# A nanobody against an acidic surface of a Methanobrevibacter RNA-binding protein

An acidic surface is awkward to cover. Carboxylates are comfortable in water, and a binder that takes their water away has to offer positive charges or hydrogen bonds in return, while still fitting the nonpolar side chains between them. That was the problem at this largely helical site on an RNA-binding protein from Methanobrevibacter. All the structures and binding effects described here were computed, and none was measured in a laboratory.

Target sequence: MIHNIRYRIFVYENEDETVIIDSLCNILPTAKPDKEIAEGLTGNPITIISGKITKKRESKDFVAKLLASEDLDKDKFSKDLDKKMDKNGNLFLRLSKEAALEEKLKIVDSGDSIHLKIKIAAFPAKKEIAIPIAKELFEC

Starting nanobody: QVQLQESGGGLVQAGGSLRLSCVASGRNSSIYRAVWFRQAPGKERKFVAAIVESGAMYAESVKGRFTISRDNAKNTVHLQMNSLKPEDTAVYYCHSRFGPGSPGYWGKGTQVTVSS

In silico complex, binder last:
């Protein structure tokens, strides 16, 4: 029910890349991130960690882990699906970087986070087709 | 079965220092990754410092005052806490993982109290 999961994480100067990549690999074990240095708005360097996973087993395992999370509010998640999905059936989630240090999956709405773009396997690839699929996938 | 034990907490005056230790014991318990958290009464548990291999990361509130380190020979992680403030008063917890993909474990915590 998922084609791929794309991820992106910003690593700021006060953070450690190795610690953050370890947290990512706990969430997505097959992640092999690309690294890119960008200039922030104040001129400070920012490391961008990004990549994609495509294995169906890992996508299933990620969904299972998210559903098992004590911090998941399923009612809020279901209510927010329409707002978090684009016209092409991509679902956008943000996970807390601090919670990931505890090996917890916690969805946040804004701020510095682990960005996920989950391509729902909708045929055709449209929002109105993807929403019911996502509701079934996340048991909403 | 793996166990984590924190030690080194206690009462100290502001400006003082403490050294916390987190010792892992059990089969296949070589510390791969360790994270210190702290929880003040009535507050949420908060990140303090993390170490993975040689990489270390600190909460902004402790940067420059605290140092995390690892002693592989003793299977121990240390948190050196200098220039302590009353705001550092909390129970300090060690959370550790012993390999990629293994589960994380929590210690039982050690109390740190900083008096003014």
């Amino acid at each position: 029910m998922i084609h791929n999961i794309r991820y992106r994480i910003f690593v700021y100067e006060n953070e450690d890349e190795t610690v953050i990549i370890d947290s990512l690999c706990n969430i997505l074990p097959t992640a092999k991130p690309d690294k890119e240095i960008a200039e922030g708005l104040t001129g400070n360097p920012i490391t961008i960690i990004s990549g994609k996973i495509t294995k169906k087993r890992e996508s299933k395992d990620f969904v299972a882990k998210l559903l098992a999370s004590e911090d998941l509010d399923k009612d809020k998640f279901s209510k927010d699906l329409d707002k978090k999905m684009d016209k092409n059936g991509n679902l956008f989630l943000r996970l807390s970087k601090e919670a990931a240090l505890e090996e917890k999956l916690k969805i946040v709405d804004s701020g510095d986070s682990i960005h996920l773009k989950i391509k729902i396997a909708a045929f055709p690839a449209k929002k109105e087709i993807a929403i019911p699929i996502a509701k079934e996938l996340f048991e909403c | 079965q793996v166990q984590l034990q924190e030690s080194g907490g206690g009462l100290v005056q502001a400006g003082g220092s403490l050294r916390l230790s987190c010792v892992a014991s059990g089969r296949n318990s070589s510390i791969y990754r360790a994270v210190w958290f702290r929880q003040a009464p009535g507050k949420e548990r908060k990140f303090v410092a993390a170490i993975v291999e040689s990489g270390a990361m600190y909460a902004e509130s402790v940067k420059g005052r605290f140092t995390i380190s690892r002693d592989n020979a003793k299977n121990t992680v240390h948190l050196q806490m200098n220039s302590l403030k009353p705001e550092d008063t909390a129970v300090y917890y060690c959370h550790s993982r012993f390999g990629p993909g293994s589960p994380g474990y929590w210690g039982k915590g050690t109390q740190v109290t900083v008096s003014s």

Numbering runs sequentially along each chain and follows no antibody scheme. In each round a script made substitutions in the parent, the best nanobody up to that point.

In the starting model, the nanobody's R33 and R97 formed salt bridges with the target's D22 and E103. CDR2 lay across the target's T18, V19 and I20, while framework residues F37, R45, F47 and W106 covered the target's E98, L101 and E102.

## The CDR loops over the target's helices

Round 1 paired R33L with V52R, and the pair appeared highly unfavorable to predicted binding. No reliable pose emerged. Leucine could not replace R33's salt bridges or its hydrogen bond to the backbone of the target's L101, and arginine put a long, charged chain where valine had nestled against the target's T18, V19 and D22. Either could have been responsible, and the parent stayed.

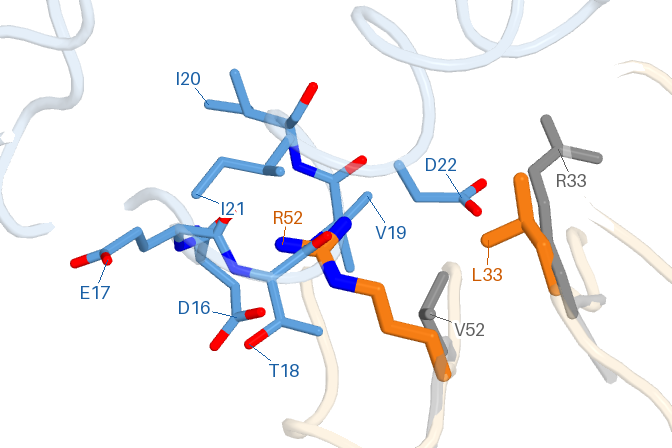
R33L and V52R overlaid on the parent's pose near target T18, V19 and D22, with old side chains gray, new ones orange and target residues blue. Dashes in these pictures mark polar contacts in a single prediction; the text counts only contacts that most of the models share.

In round 2, A56T with G104S made a stronger predicted binder and became the parent. Threonine 56 in CDR2 only grazed the target's D16 and V19, as alanine had. In CDR3, serine hydrogen-bonded to the target's E103, which glycine had reached through its backbone. A hydroxyl suits a carboxylate, but the credit could not be divided. Elsewhere, the nanobody's E44 gained a salt bridge to the target's K106, and its Y32 lost a hydrogen bond to the target's D22.

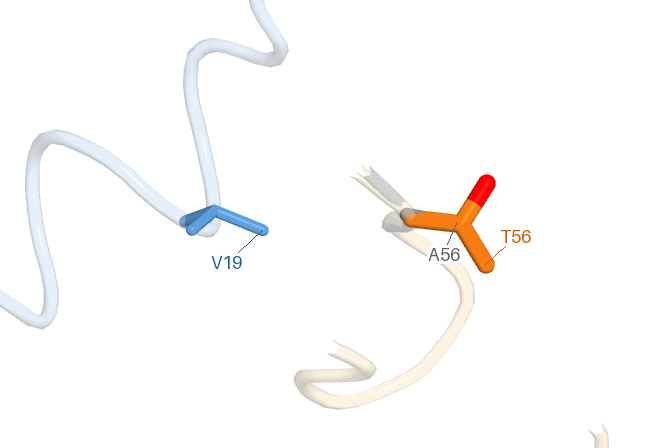
A56T beside target V19.

According to the prediction, the E53G and G101R variant of round 3 bound better than the parent, and it was carried forward. Position 53 in CDR2 had no consistent contact before or after. The new R101 in CDR3 rested against the target's P29, where glycine had made no steady contact, and the E44 bridge disappeared. Removing an acid and adding a base may have suited this negative surface generally.

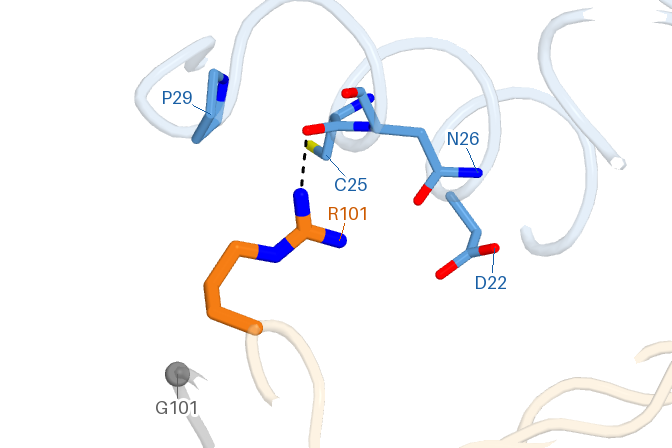
G101R with target D22, C25, N26 and P29.

Round 4 tried A50G and G55L in CDR2, which seemed very damaging to predicted binding. The complex could not be placed with confidence. Glycine removed the methyl group that had touched the target's V19, while leucine added bulk where the parent just skimmed the target's D16, T18 and V19. Lost packing and crowding were both plausible, and neither substitution was kept.

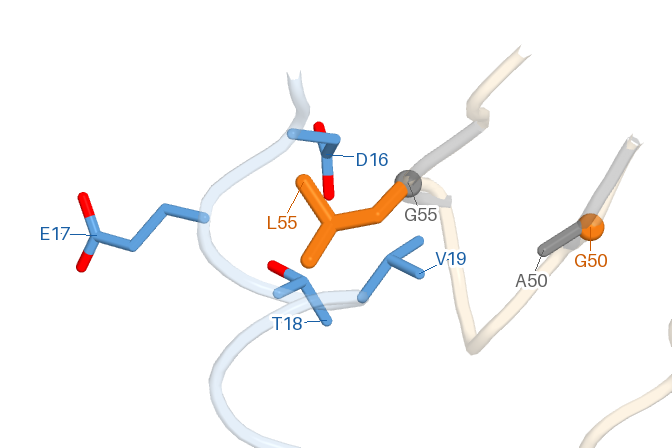
A50G and G55L overlaid on the parent's pose beside target D16, T18 and V19.

Round 5 introduced T56A and S104G, giving a weaker predicted binder that was set aside. This undid round 2 and supported the value of that pair. Position 56 remained marginal, and position 104 returned to a backbone hydrogen bond with the target's E103. The E44 bridge came back, so its presence did not track the outcome.

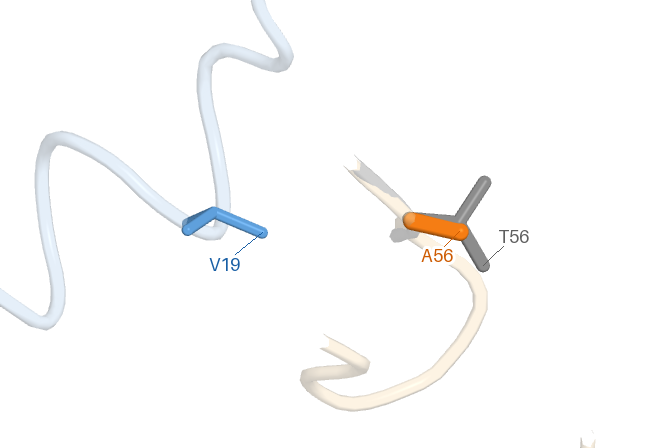
T56A next to target V19.

The round 6 variant, N28T with V52L and G55S, was predicted to bind better and became the new parent. Position 28 in CDR1 stayed out of steady contact. Leucine 52 lay against the target's T18 and D22 but gave up V19. Serine 55 hydrogen-bonded to the target's D16 and T18, which glycine had only brushed. The nanobody's M57 also reached the target's D16 and the E44 bridge re-formed, although R97 lost a hydrogen bond to the target's N26. The serine offered the clearest chemical explanation, but it was not tested alone.

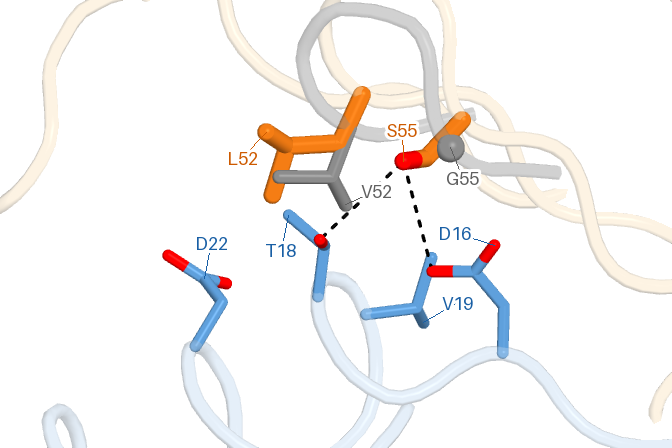
V52L and G55S against target D16, T18, V19 and D22.

## Around the target's D22 and E103

In round 7, L52D with H95R looked strongly unfavorable in the prediction, and the parent was retained. No dependable pose was found. Aspartate replaced a nonpolar contact with a negative charge beside the target's D22, a likely repulsion. Arginine might have complemented the target's E102 and E103, but it may not have fitted the space that H95 of CDR3 occupied against them.

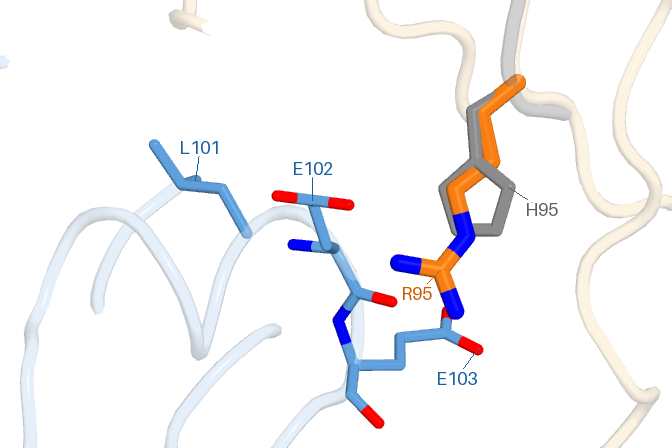
H95R overlaid on the parent's pose near target L101, E102 and E103.

Round 8 combined H95N and R97D into a much weaker predicted binder, which was dropped. The model settled on no clear pose. Reversing the charge at 97 would have turned salt bridges with the target's D22 and E103 into repulsions, and asparagine offered less surface than the histidine ring.

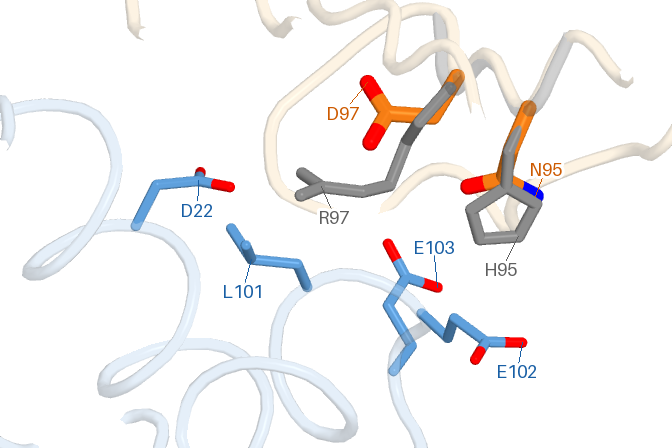
H95N and R97D overlaid on the parent's pose with target D22, E102 and E103.

According to the prediction, the S55R and S104R variant of round 9 bound far worse than the parent. It lacked a trustworthy pose and was discarded. Arginines might seem natural near the target's D16 and E103, but the serines had made short-range hydrogen bonds there. I suspect that at least one site could not accommodate so long a side chain.

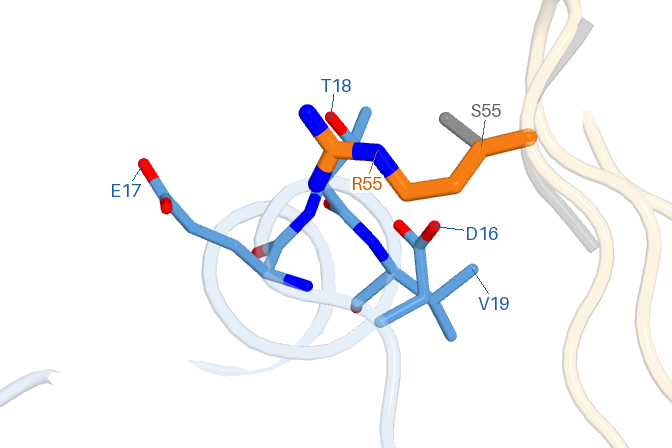
S55R overlaid on the parent's pose near target D16, T18 and V19.

Round 10 brought R33K and L52Y, which appeared very unfavorable to modelled binding and were not kept. The pose was again unresolved. Lysine preserved the charge facing the target's D22, but not arginine's flat guanidinium group, which can engage a carboxylate edge-on. Tyrosine may also have been too large against the target's T18 and D22.

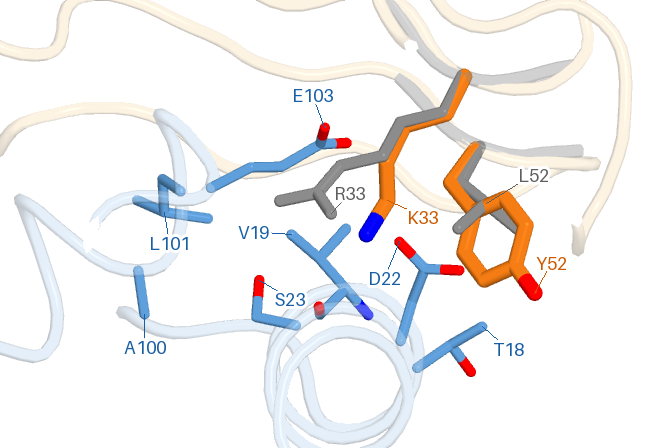
R33K and L52Y overlaid on the parent's pose around target T18, V19 and D22.

## The CDR2 edge and its CDR3 partners

In round 11, M57Y with R97A made a far weaker predicted binder, leaving the parent in place. There was no convincing pose to inspect. Flexible methionine had lain along the target's E15, D16, V19 and I20, a contour that a rigid ring might not follow. Alanine at 97 also removed the charge serving the target's D22 and E103, which could have been enough by itself.

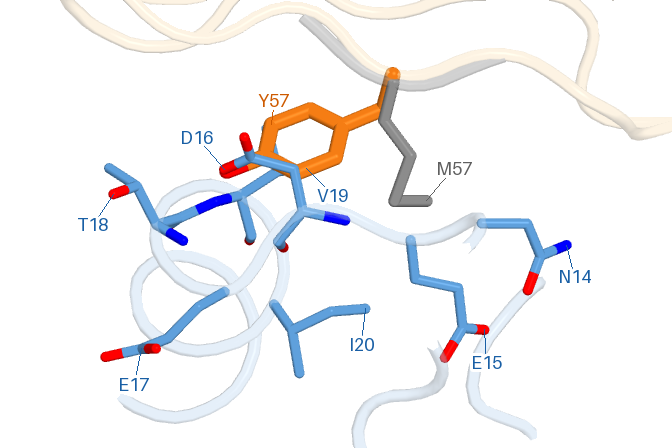
M57Y overlaid on the parent's pose beside target E15, D16, V19 and I20.

The M57Q and S104G variant of round 12 was predicted to bind worse than the parent and was not adopted. Glutamine still touched the target's E15 and hydrogen-bonded to the backbone of D16, but lost V19 and I20. Glycine again held the target's E103 through its backbone. Elsewhere on the nanobody, Y32 regained its hydrogen bond to the target's D22, R97 leaned on E103, and E60 let go of the target's N14. Lost nonpolar packing was a reasonable explanation, though S104G had also featured in the decline of round 5.

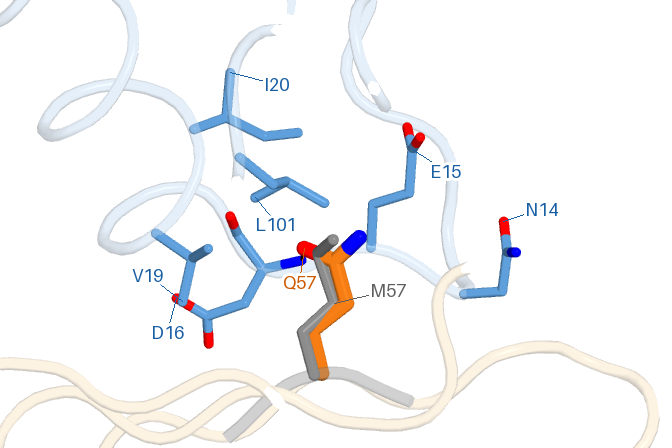
M57Q with target E15, D16, V19 and I20.

## CDR1 and CDR3 at the center and rim

Round 13 tried R33Y, L52F and R101K, which together seemed severely unfavorable to predicted binding. The pose was uncertain, and the parent stood. Tyrosine removed a positive partner of the target's D22, and phenylalanine added a ring beside the same residue. R101 had by now only a glancing contact with the target's P29, making lysine the least obvious suspect.

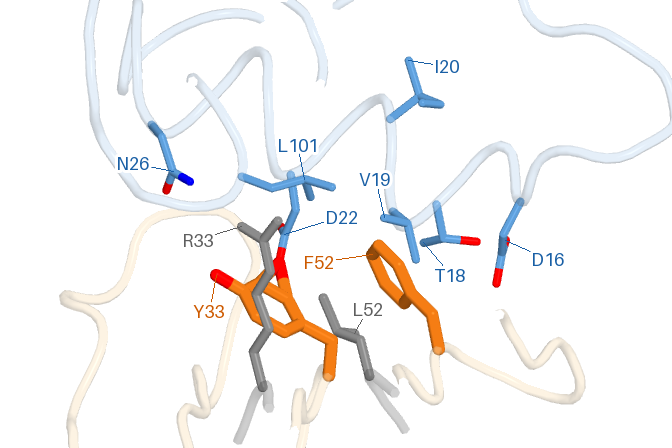
R33Y and L52F near target T18, V19 and D22.

Round 14 combined Y32N, H95F and R97Q, yielding a much weaker predicted binder that was rejected. No credible pose formed. Y32 had only skimmed the target's D22, but phenylalanine put a wholly nonpolar ring by the target's E102 and E103. Glutamine at 97 could donate hydrogen bonds, yet could not balance the nearby negative charge.

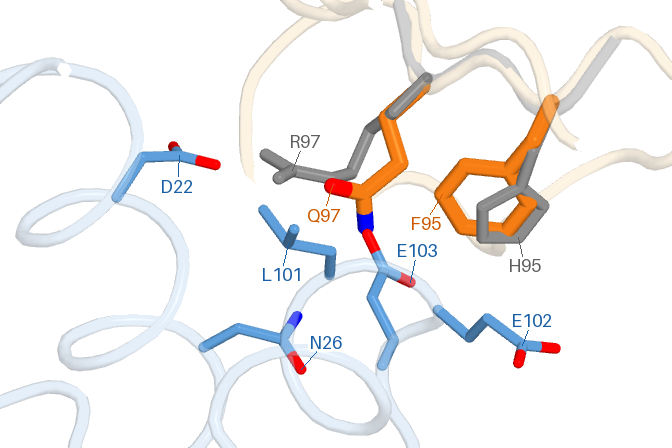
H95F and R97Q overlaid on the parent's pose near target D22, E102 and E103.

According to the prediction, the R101W and S104H variant of round 15 bound far worse, so the parent continued. The model gave no secure pose. Tryptophan removed a positive charge near the target's P29, and histidine put a ring where serine had bonded to the target's E103. Crowding was possible, but the parent's light contacts here did not readily explain so large a loss.

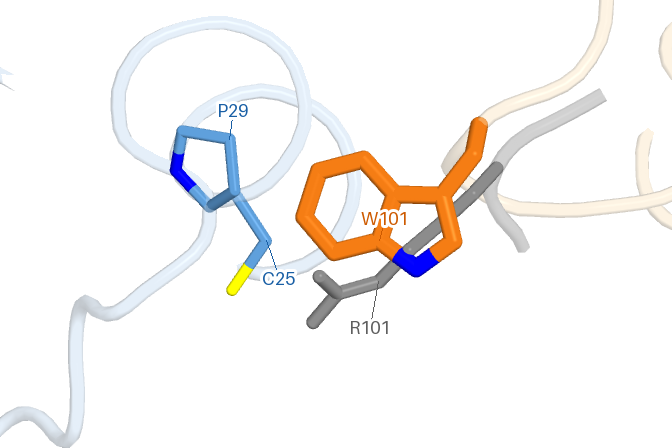
R101W overlaid on the parent's pose beside target C25 and P29.

In round 16, R33Q, S55G and R97K looked highly unfavorable to predicted binding and were not retained. No pose could be trusted. The target's D22 lost its arginine partners, with only a lysine offered in return, and glycine removed the hydroxyl facing the target's D16 and T18. Earlier parents had managed with G55, which pointed toward the arginines.

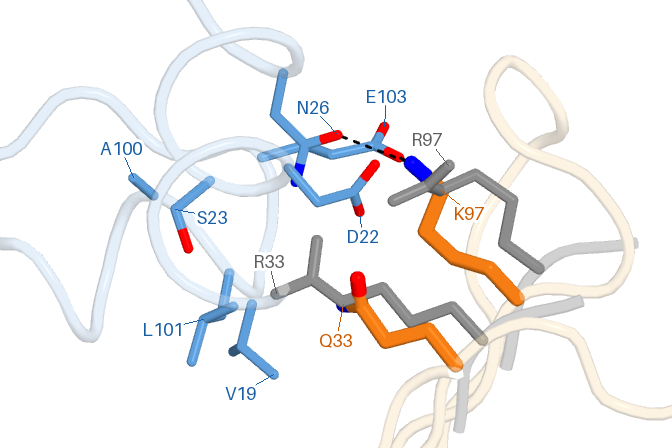
R33Q and R97K around target D22, N26 and E103.

Round 17 joined R33Y, L52Q and R101K, making a far weaker predicted binder that did not replace the parent. The nanobody adopted a different pose. Y33 and Q52 left the target's D22 for its E36 and I37, with Q52 hydrogen-bonding to the I37 backbone, and K101 formed a salt bridge with the target's D34. These new contacts apparently did not make up for the original ones.

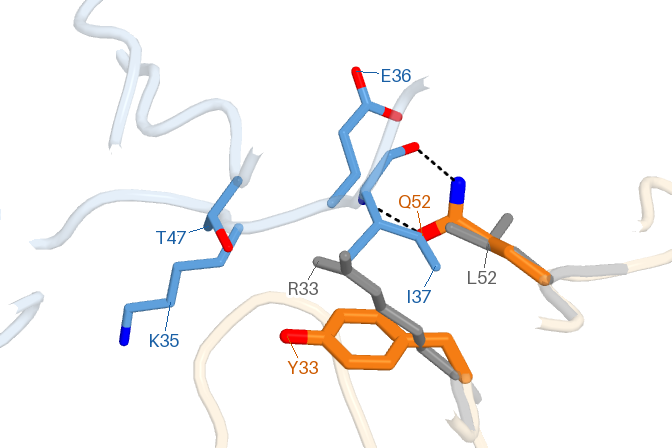
R33Y and L52Q near target K35, E36 and I37, with the parent overlaid on the variant's pose.

The R33Y and R97Y variant of round 18 was predicted to bind far worse than the parent and was dropped. It had no well-defined pose. Tyrosine hydroxyls can bond to carboxylates, but these neutral rings presumably could not replace the arginines' charge and reach at the target's D22 and E103.

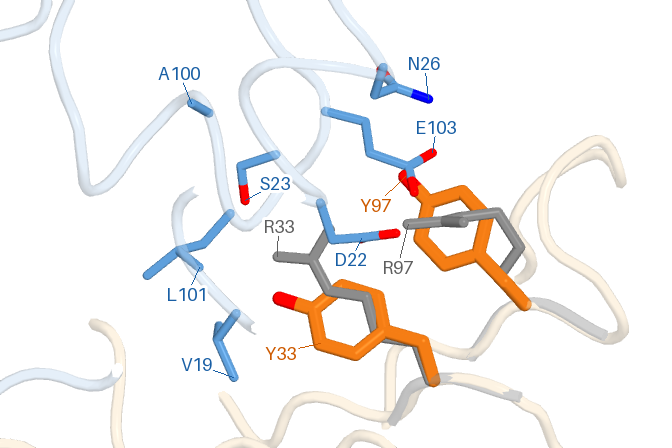
R33Y and R97Y overlaid on the parent's pose around target D22 and E103.

## What the site asks of a binder

The best design was the round 6 variant, carrying N28T, V52L, E53G, G55S, A56T, G101R and G104S. Its modelled interface was confident, and it was predicted to bind far better than the starting nanobody.

Final nanobody: QVQLQESGGGLVQAGGSLRLSCVASGRTSSIYRAVWFRQAPGKERKFVAAILGSSTMYAESVKGRFTISRDNAKNTVHLQMNSLKPEDTAVYYCHSRFGPRSPSYWGKGTQVTVSS

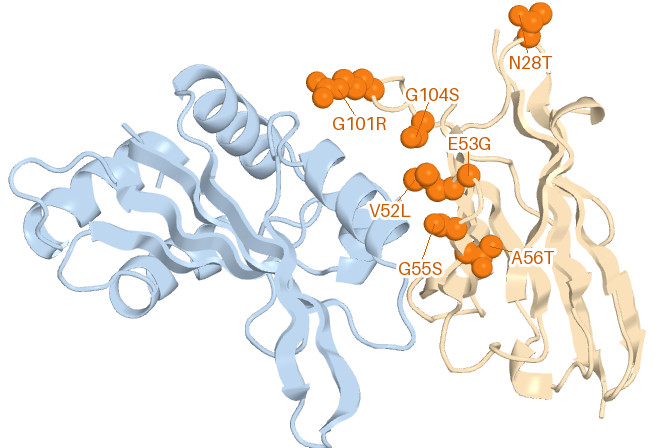
The final complex, with the target pale blue, the nanobody pale orange and side chains that differ from the start as orange spheres.

The predictions favored arginines at nanobody positions 33 and 97, facing the target's D22 and, for R97, E103. Every variant that replaced either fared far worse, even with lysine, although each also carried another substitution. Around this center they favored small hydroxyls: S55 for the target's D16 and T18, and S104 for its E103. Medium-sized nonpolar side chains suited the neighboring helix, with L52 on the target's T18 and M57 on V19 and I20, alongside the small A50.

Histidine remained the preferred residue at nanobody position 95, and T56, G53 and R101 came with predicted gains despite little direct contact. The framework's F37, F47 and W106 covered the target's E98, L101 and E102, while R45 and E44 paired with the target's E102 and K106, but none of these was varied.

The predictions argued against acids facing the target's D22, rings or charges at nanobody position 52, and bulky replacements at 55 or 104. Even on this acidic surface, they favored positive charge only where the side chain seemed to have room.